# A helical minibinder against a Veillonellaceae Se/S carrier-like protein

The binder covers a mixed surface on its target: a helix bearing charged side chains and a methionine, a hydrophobic patch on the neighbouring strands with an arginine at its edge, and nearby loops. The target is a putative Se/S carrier protein-like domain-containing protein from Veillonellaceae.

Target sequence: MAAKEYYGVALLKNTREAMAVEDGAKKKGMAVRIIPTPSTIYASCGFSLKYELTEEETLKELLQELGLSVDGFYHAEKTGLSVSYEKV

Starting binder, 91 residues: SRRKFLATRAFLYKLLAAVKAVQALYDSGKISSKQASNILDGLAKIHANALKEVENSTELTDDEKYELLAILREVFDAIADVFRPIWKRNQ

All structures and binding effects described here come from computation, and none has been measured.

At the start, binder helix 3 lays F76 on the target's strands and F83, R84 and W87 along its helix. From binder helix 2, H47 meets target P36, while K52 and E55 meet target S39. Each variant is built on and compared with the baseline, the best design so far.

## The strand patch and its borders

Variant 1 makes the substitution R73→E in helix 3, and predicted binding is essentially unchanged. Binder R73 rests against target P36, close to the like charge of target R33. The glutamate gives up the proline contact and forms a salt bridge with R33, while binder L51 comes to rest on P36. The charges match better, but with no clear benefit here the starting design remains the baseline.

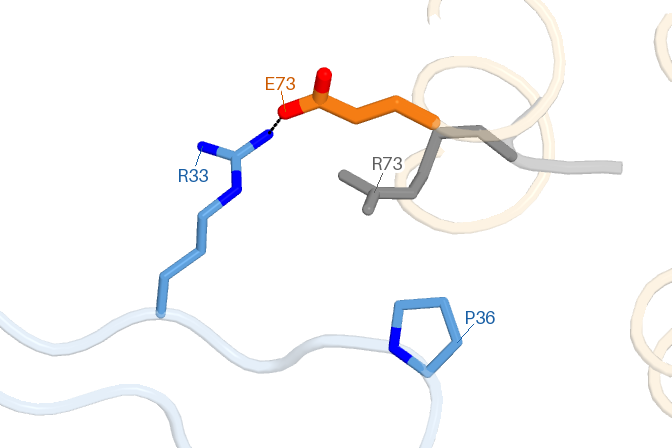
Binder R73→E beside target R33 and P36, with the old side chain in gray, the new one in orange and target residues in blue. Dashes in these pictures mark polar contacts in a single prediction; the text goes by what most predictions agree on, which may be fewer bonds.

Variant 2 combines A7→R in helix 1 with A44→N in helix 2 and is predicted to strengthen binding. Position 7 makes no lasting target contact in either form. Binder A44 grazes target F47, and the larger asparagine brushes G46 as well. Elsewhere, binder D62 gains contact with target L81. These modest changes do not clearly explain the gain or assign it to either substitution. Both enter the baseline.

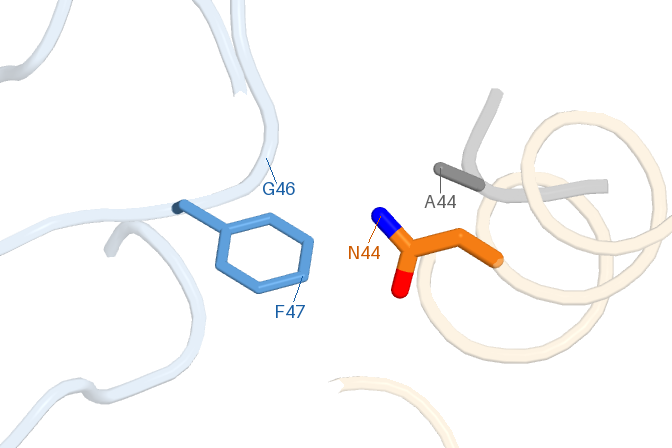
Binder A44→N with target G46 and F47.

With L51→M, Y66→K and R73→E, variant 3 leaves predicted binding about where it was. Methionine in helix 2 keeps the leucine's contact with target P36, and lysine in helix 3 keeps the tyrosine's with target L81. Binder E73 again pairs with target R33, giving up the arginine's packing against R33, I35 and P36 and its hydrogen bond to the I34 backbone. Binder A80 loses target F47. The baseline stays.

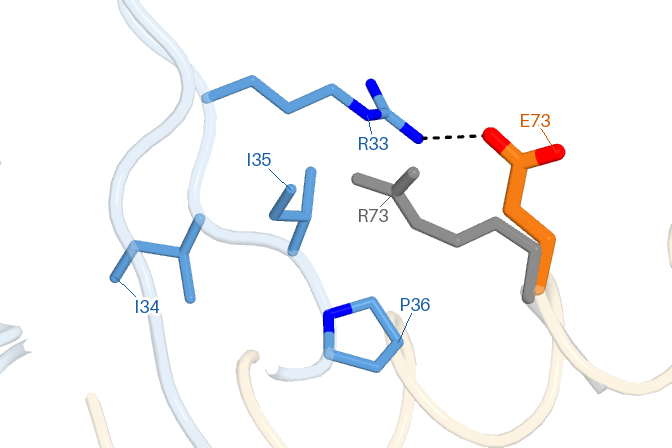
Binder R73→E among target R33, I34, I35 and P36.

Variant 4, F76→L with W87→K, is predicted to weaken binding severely. In the baseline, binder F76 covers target I34, I35, P36 and F47, while binder W87 lies across target R16, M19, A20 and D23. The variant cannot be placed reliably on the target, so its contacts are unknown. Losing both broad aromatic surfaces probably removes much of the packing that holds helix 3, although their separate shares are unclear. Neither substitution is kept.

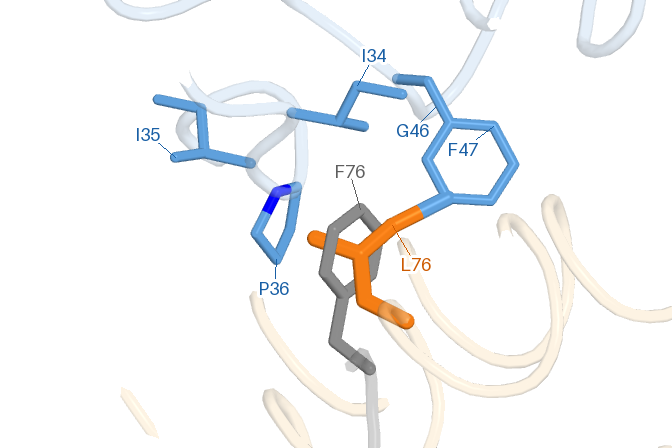
Binder F76→L with target I34, I35, P36, G46 and F47.

Variant 5 applies R73→E alone to the baseline containing R7 and N44, and is predicted to strengthen binding. As in variant 3, a salt bridge to target R33 replaces the arginine's packing and backbone hydrogen bond, and binder A80 leaves target F47. Turning repulsion into attraction is a plausible reason, but the benefit depends on context: it is absent in variant 1 and apparently offset by the accompanying substitutions in variant 3. The contacts do not explain that dependence. E73 is carried forward.

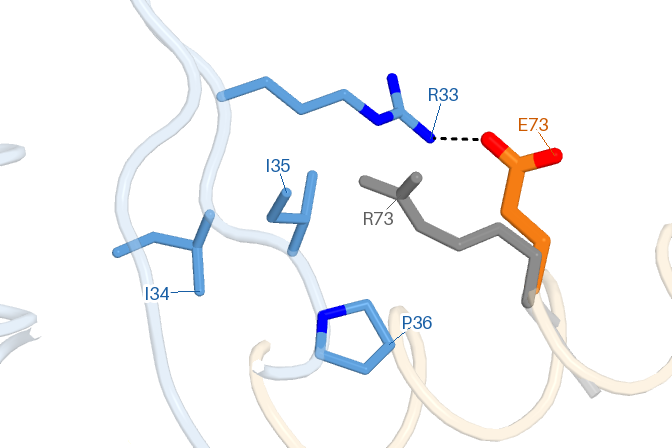
Binder R73→E shown against target R33, I34, I35 and P36.

## Helix 2 and the binding face of helix 3

S33→D, in variant 6, has no appreciable effect on predicted binding. Neither serine nor aspartate at this helix 2 position holds a contact with the target, so the added negative charge presumably has no partner there. The binder keeps S33.

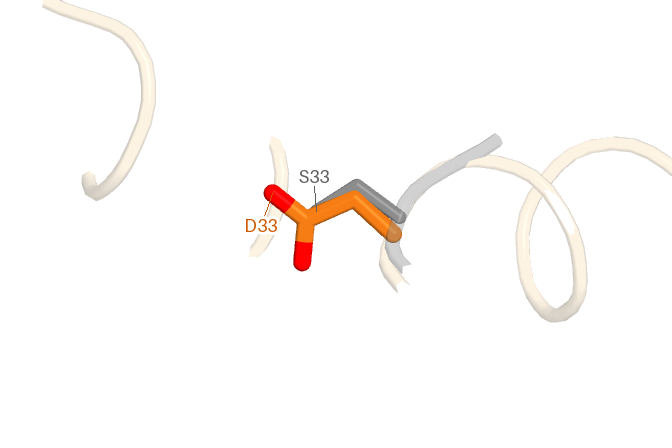
Binder S33→D, with no target residue near enough to be drawn.

Variant 7 carries E55→S, E73→W and R84→W, which together are predicted to weaken binding greatly. Binder E55 normally hydrogen-bonds to target S39, and binder E73 pairs with target R33. Binder R84 lies against target M19 and forms a salt bridge with E22, despite the nearby positive K26. No dependable bound arrangement emerges for the variant. Replacing charged partners with bulky rings may be the cause, though the shortened side chain at 55 could contribute. The set is dropped.

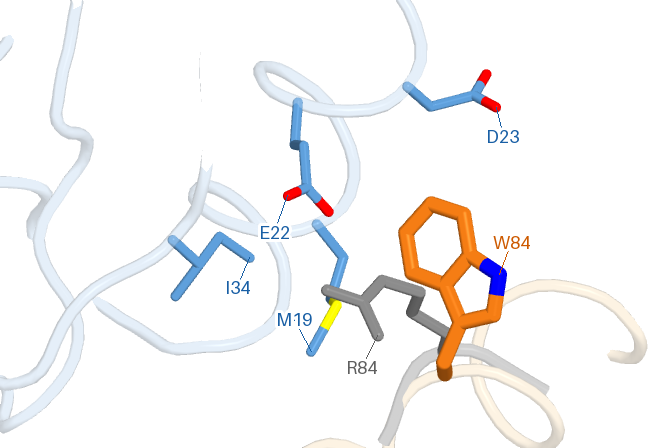
Binder R84→W with target M19, E22, D23 and I34.

In variant 8, the helix 2 substitutions H47→W and K52→Q are predicted to weaken binding sharply. Tryptophan still meets target P36, as histidine does, but glutamine loses the lysine's contact with target S39. Binder L51 also leaves P36, and binder D62 and K65 leave target L81. Such scattered losses suggest that the binder shifts, perhaps to accommodate the larger ring. The baseline is retained.

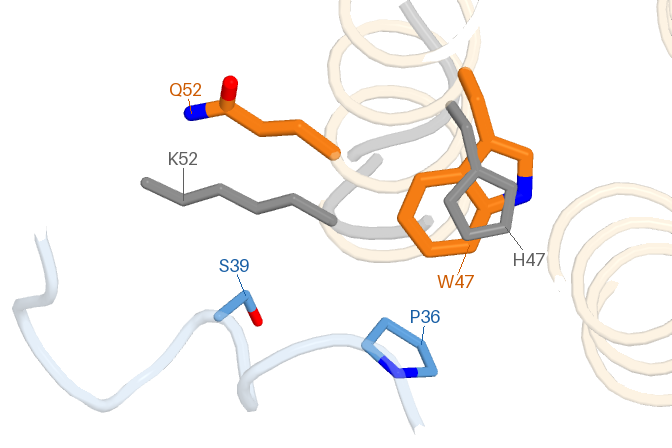
Binder H47→W and K52→Q beside target P36 and S39.

Variant 9 brings together E55→H, F83→M and R84→I, and predicted binding is far weaker. Baseline F83 sits against target T15, M19 and F47, bridging helix and strand, while binder E55 and R84 make polar links to target S39 and E22. The variant's placement is too uncertain to yield new contacts. Removing the ring and both charges plausibly costs packing and polar pairing at once. None of these substitutions is adopted.

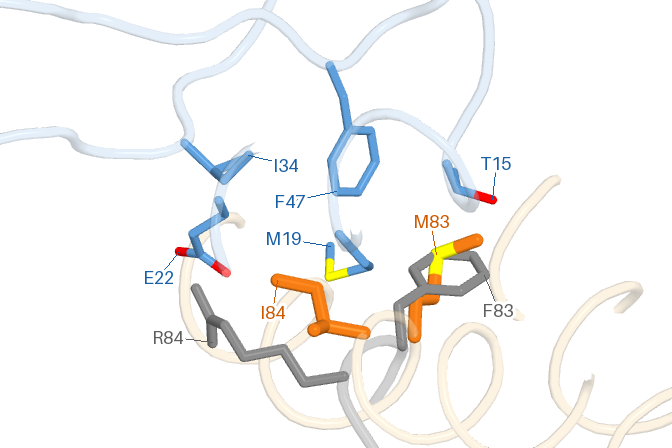
Binder R84→I and F83→M, overlaid on the earlier design's pose, with target T15, M19, E22, I34 and F47.

Y66→F and F76→V, in variant 10, are predicted to weaken binding substantially. Binder position 66 stays against target L81, although K65 loses that contact. The short valine at 76 retains target P36 and F47 but no longer reaches I34 or I35. Binder N44 and I79 settle against F47 without making up the loss. Poorer coverage of the strand is the likelier cause, consistent with variant 4, but neither variant isolates position 76. Both substitutions are discarded.

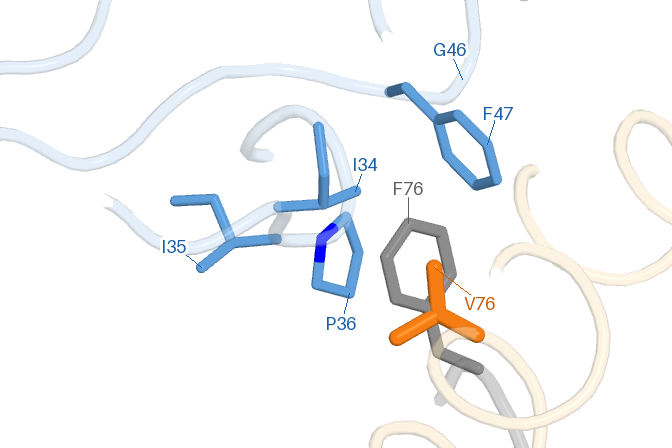
Binder F76→V with target I34, I35, P36, G46 and F47.

## The rim and the target's loops

Variant 11 introduces D41→N in helix 2 with V82→I and P85→A in helix 3, a combination predicted to strengthen binding. None of these positions holds a target contact before or after, but binder A80 regains its packing against target F47. Proline disrupts helical hydrogen bonding, so alanine may steady the stretch carrying binder F83, R84 and W87. That remains an inference, since the substitutions arrive together. All three join the baseline.

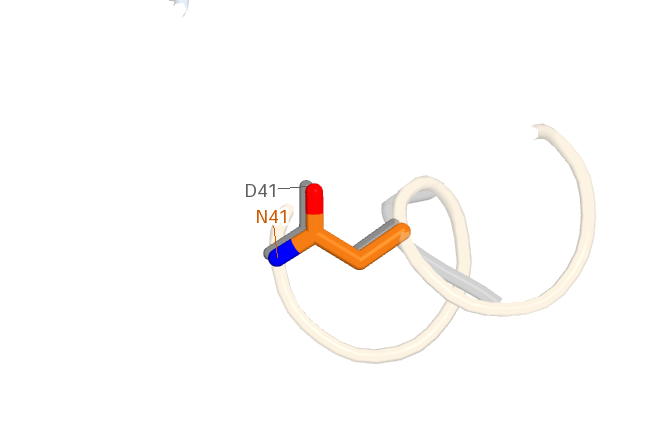
Binder D41→N, with no target residue close enough to appear.

Variant 12 pairs L51→S with D77→W and is predicted to weaken binding by a wide margin. The small, polar serine loses the leucine's contact with target P36. In helix 3, binder D77 forms a salt bridge with target R33, whereas tryptophan can only lie against that arginine. Either the lost hydrophobic cover or the lost charge pair could account for the result. The baseline stands.

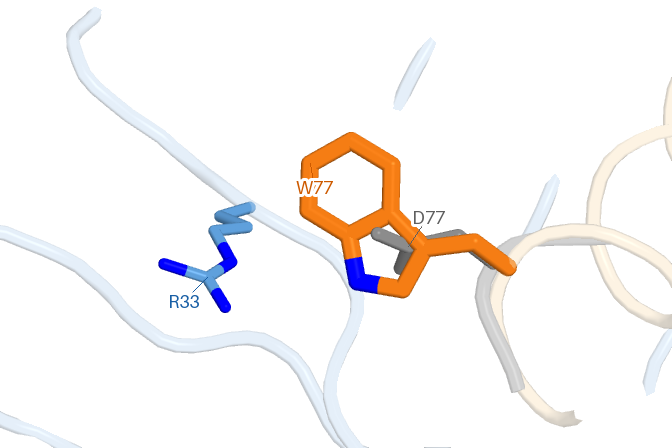
Binder D77→W next to target R33.

For variant 13, Y66→E, predicted binding holds roughly level. Glutamate rests against target L81 as tyrosine does, presumably through its methylene groups. Lysine and phenylalanine also preserve this contact, suggesting that the loop accepts varied chemistry. The binder keeps Y66.

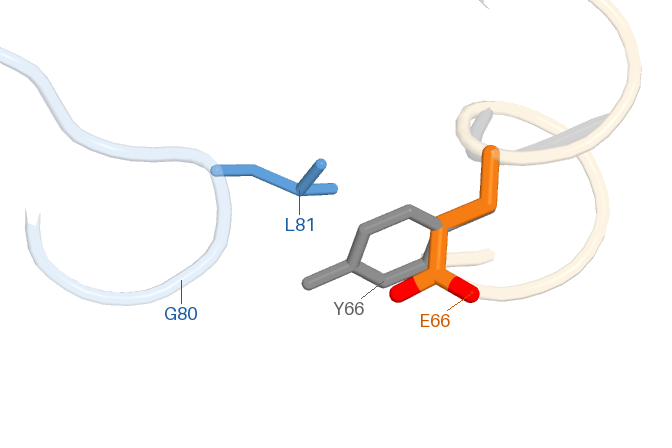
Binder Y66→E beside target G80 and L81.

Variant 14 contains N41→D, K52→A and E67→A, with little change in predicted binding. Binder positions 41 and 67, in helices 2 and 3, have no persistent target contact in either form. Alanine at 52 only skims target S39, where lysine packs more fully. The lysine therefore looks dispensable here, which points tentatively to H47→W as the larger problem in variant 8. Nothing is carried forward.

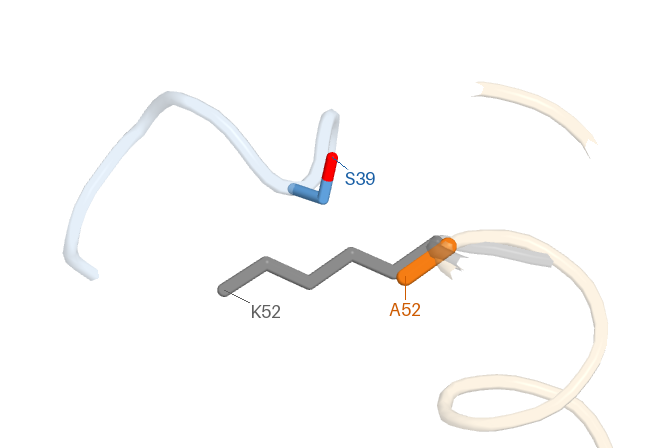
Binder K52→A beside target S39.

## Helix 3 and its neighbouring contacts

A80→V, in variant 15, is predicted to leave binding much the same. The binder's alanine touches target F47, and valine extends to target I34 as well. There seems to be room for a slightly larger hydrophobic group, but filling it brings no clear advantage. A80 stays.

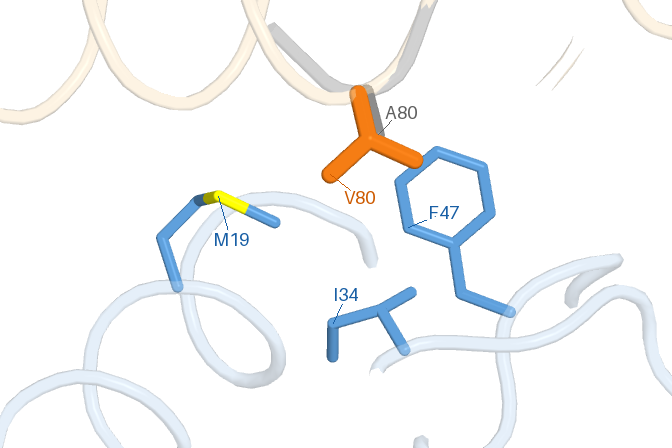
Binder A80→V with target M19, I34 and F47.

Variant 16 makes E55→R, F83→M and R84→M, and is predicted to weaken binding markedly. Arginine at 55 loses the hydrogen bond to target S39 and merely brushes target L81 and V83. Binder M83 keeps target F47 but trades T15 for M19. Binder M84 lies against target M19 and E22 with no charge to form a salt bridge. Binder K52 and A80 also lose their contacts. Flexible methionines apparently preserve some packing without replacing the ring or the polar links. The set is rejected.

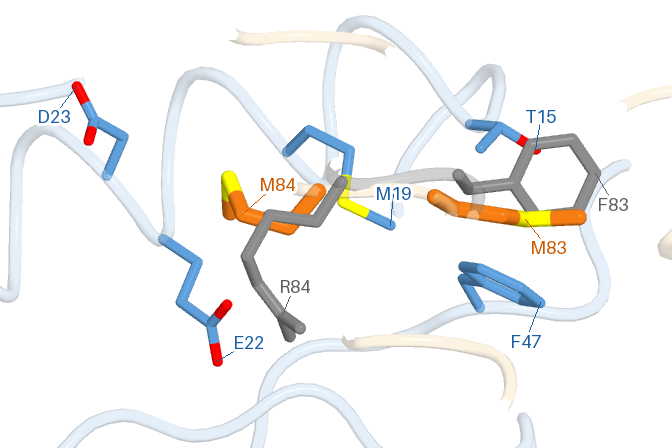
Binder F83→M and R84→M with target T15, M19, E22, D23 and F47.

Together, L51→T, L69→K and D77→T in variant 17 are predicted to weaken binding. The threonines lose the packing against target P36 and the salt bridge to target R33, respectively. Lysine at 69 in helix 3 gives up a glancing contact with target L81. Binder K65 and Y66 also leave L81, and binder K52 leaves target S39. The parallel with variant 12 suggests that L51, D77 or both matter. The baseline is unchanged.

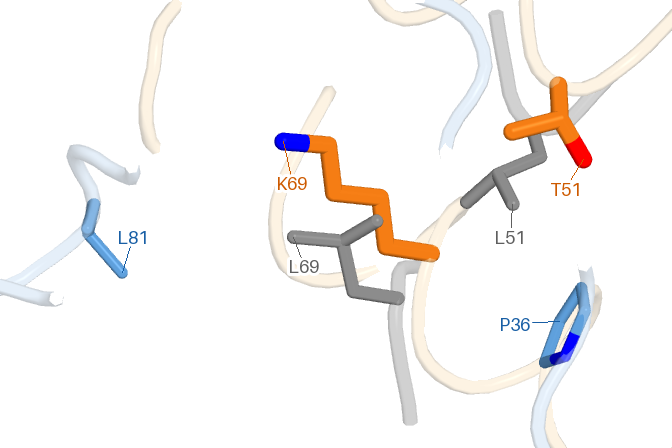
Binder L51→T and L69→K with target P36 and L81.

Variant 18, E73→W with I79→Y, is predicted to weaken binding greatly. Tryptophan spreads over target R33, I35 and P36 but forfeits the salt bridge. Tyrosine presses against target F47, which isoleucine scarcely reaches. Meanwhile, binder H47 and K52 lose target P36 and S39, so the added bulk on helix 3 may lever helix 2 away. Neither substitution is retained.

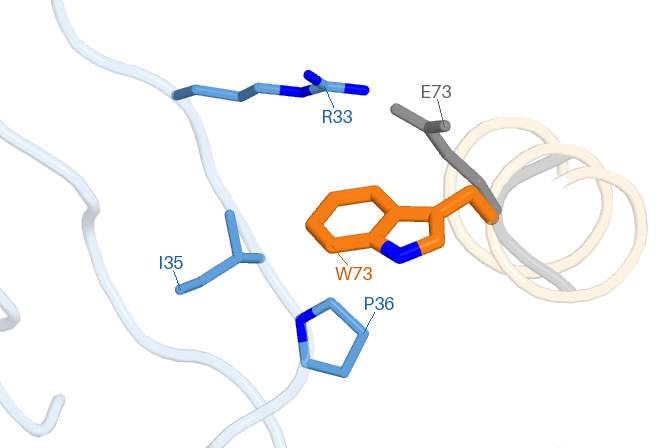
Binder E73→W with target R33, I35 and P36.

## The whole interface

The best design is variant 11, which carries A7→R, D41→N, A44→N, R73→E, V82→I and P85→A. It is predicted to bind much more strongly than the starting design, and its interface is modelled with confidence.

Final sequence: SRRKFLRTRAFLYKLLAAVKAVQALYDSGKISSKQASNILNGLNKIHANALKEVENSTELTDDEKYELLAILEEVFDAIADIFRAIWKRNQ

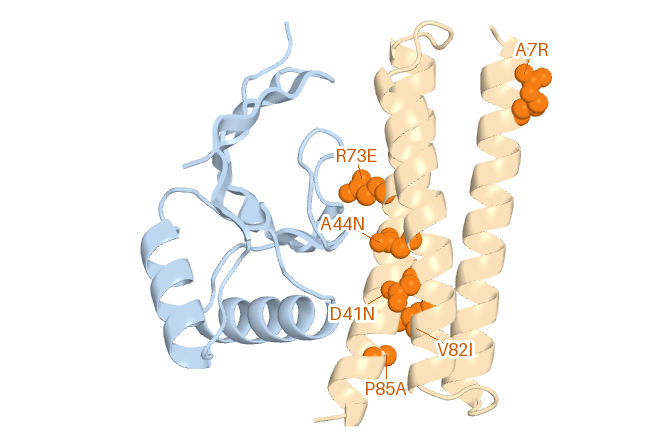
The final complex, with the target in pale blue, the binder in pale orange and side chains that differ from the start as orange spheres.

The predictions favor a binder whose helix 3 presents broad aromatic side chains: F76 over target I34, I35, P36 and F47, F83 against target T15 and F47, and W87 along the target helix. They also favor complementary charges around that core, with acidic E73 and D77 facing target R33 and basic R84 facing target E22. On helix 2, the preferred arrangement keeps H47 and hydrophobic L51 against target P36, with E55 as a hydrogen-bond partner for target S39. Apart from E73, these preferences rest on substitutions made in groups. Binder positions 33, 52 and 66 appear more tolerant, position 80 accepts alanine or valine, and a helix-friendly residue at 85 may help indirectly.

The predictions argue against shrinking the aromatic core, stripping its flanking charge pairs, or placing a small polar residue at binder position 51. Large new rings at binder positions 47, 73, 77, 79 and 84 are also best avoided, since every combination containing one is predicted to weaken binding greatly, even where the ring adds contact with the target.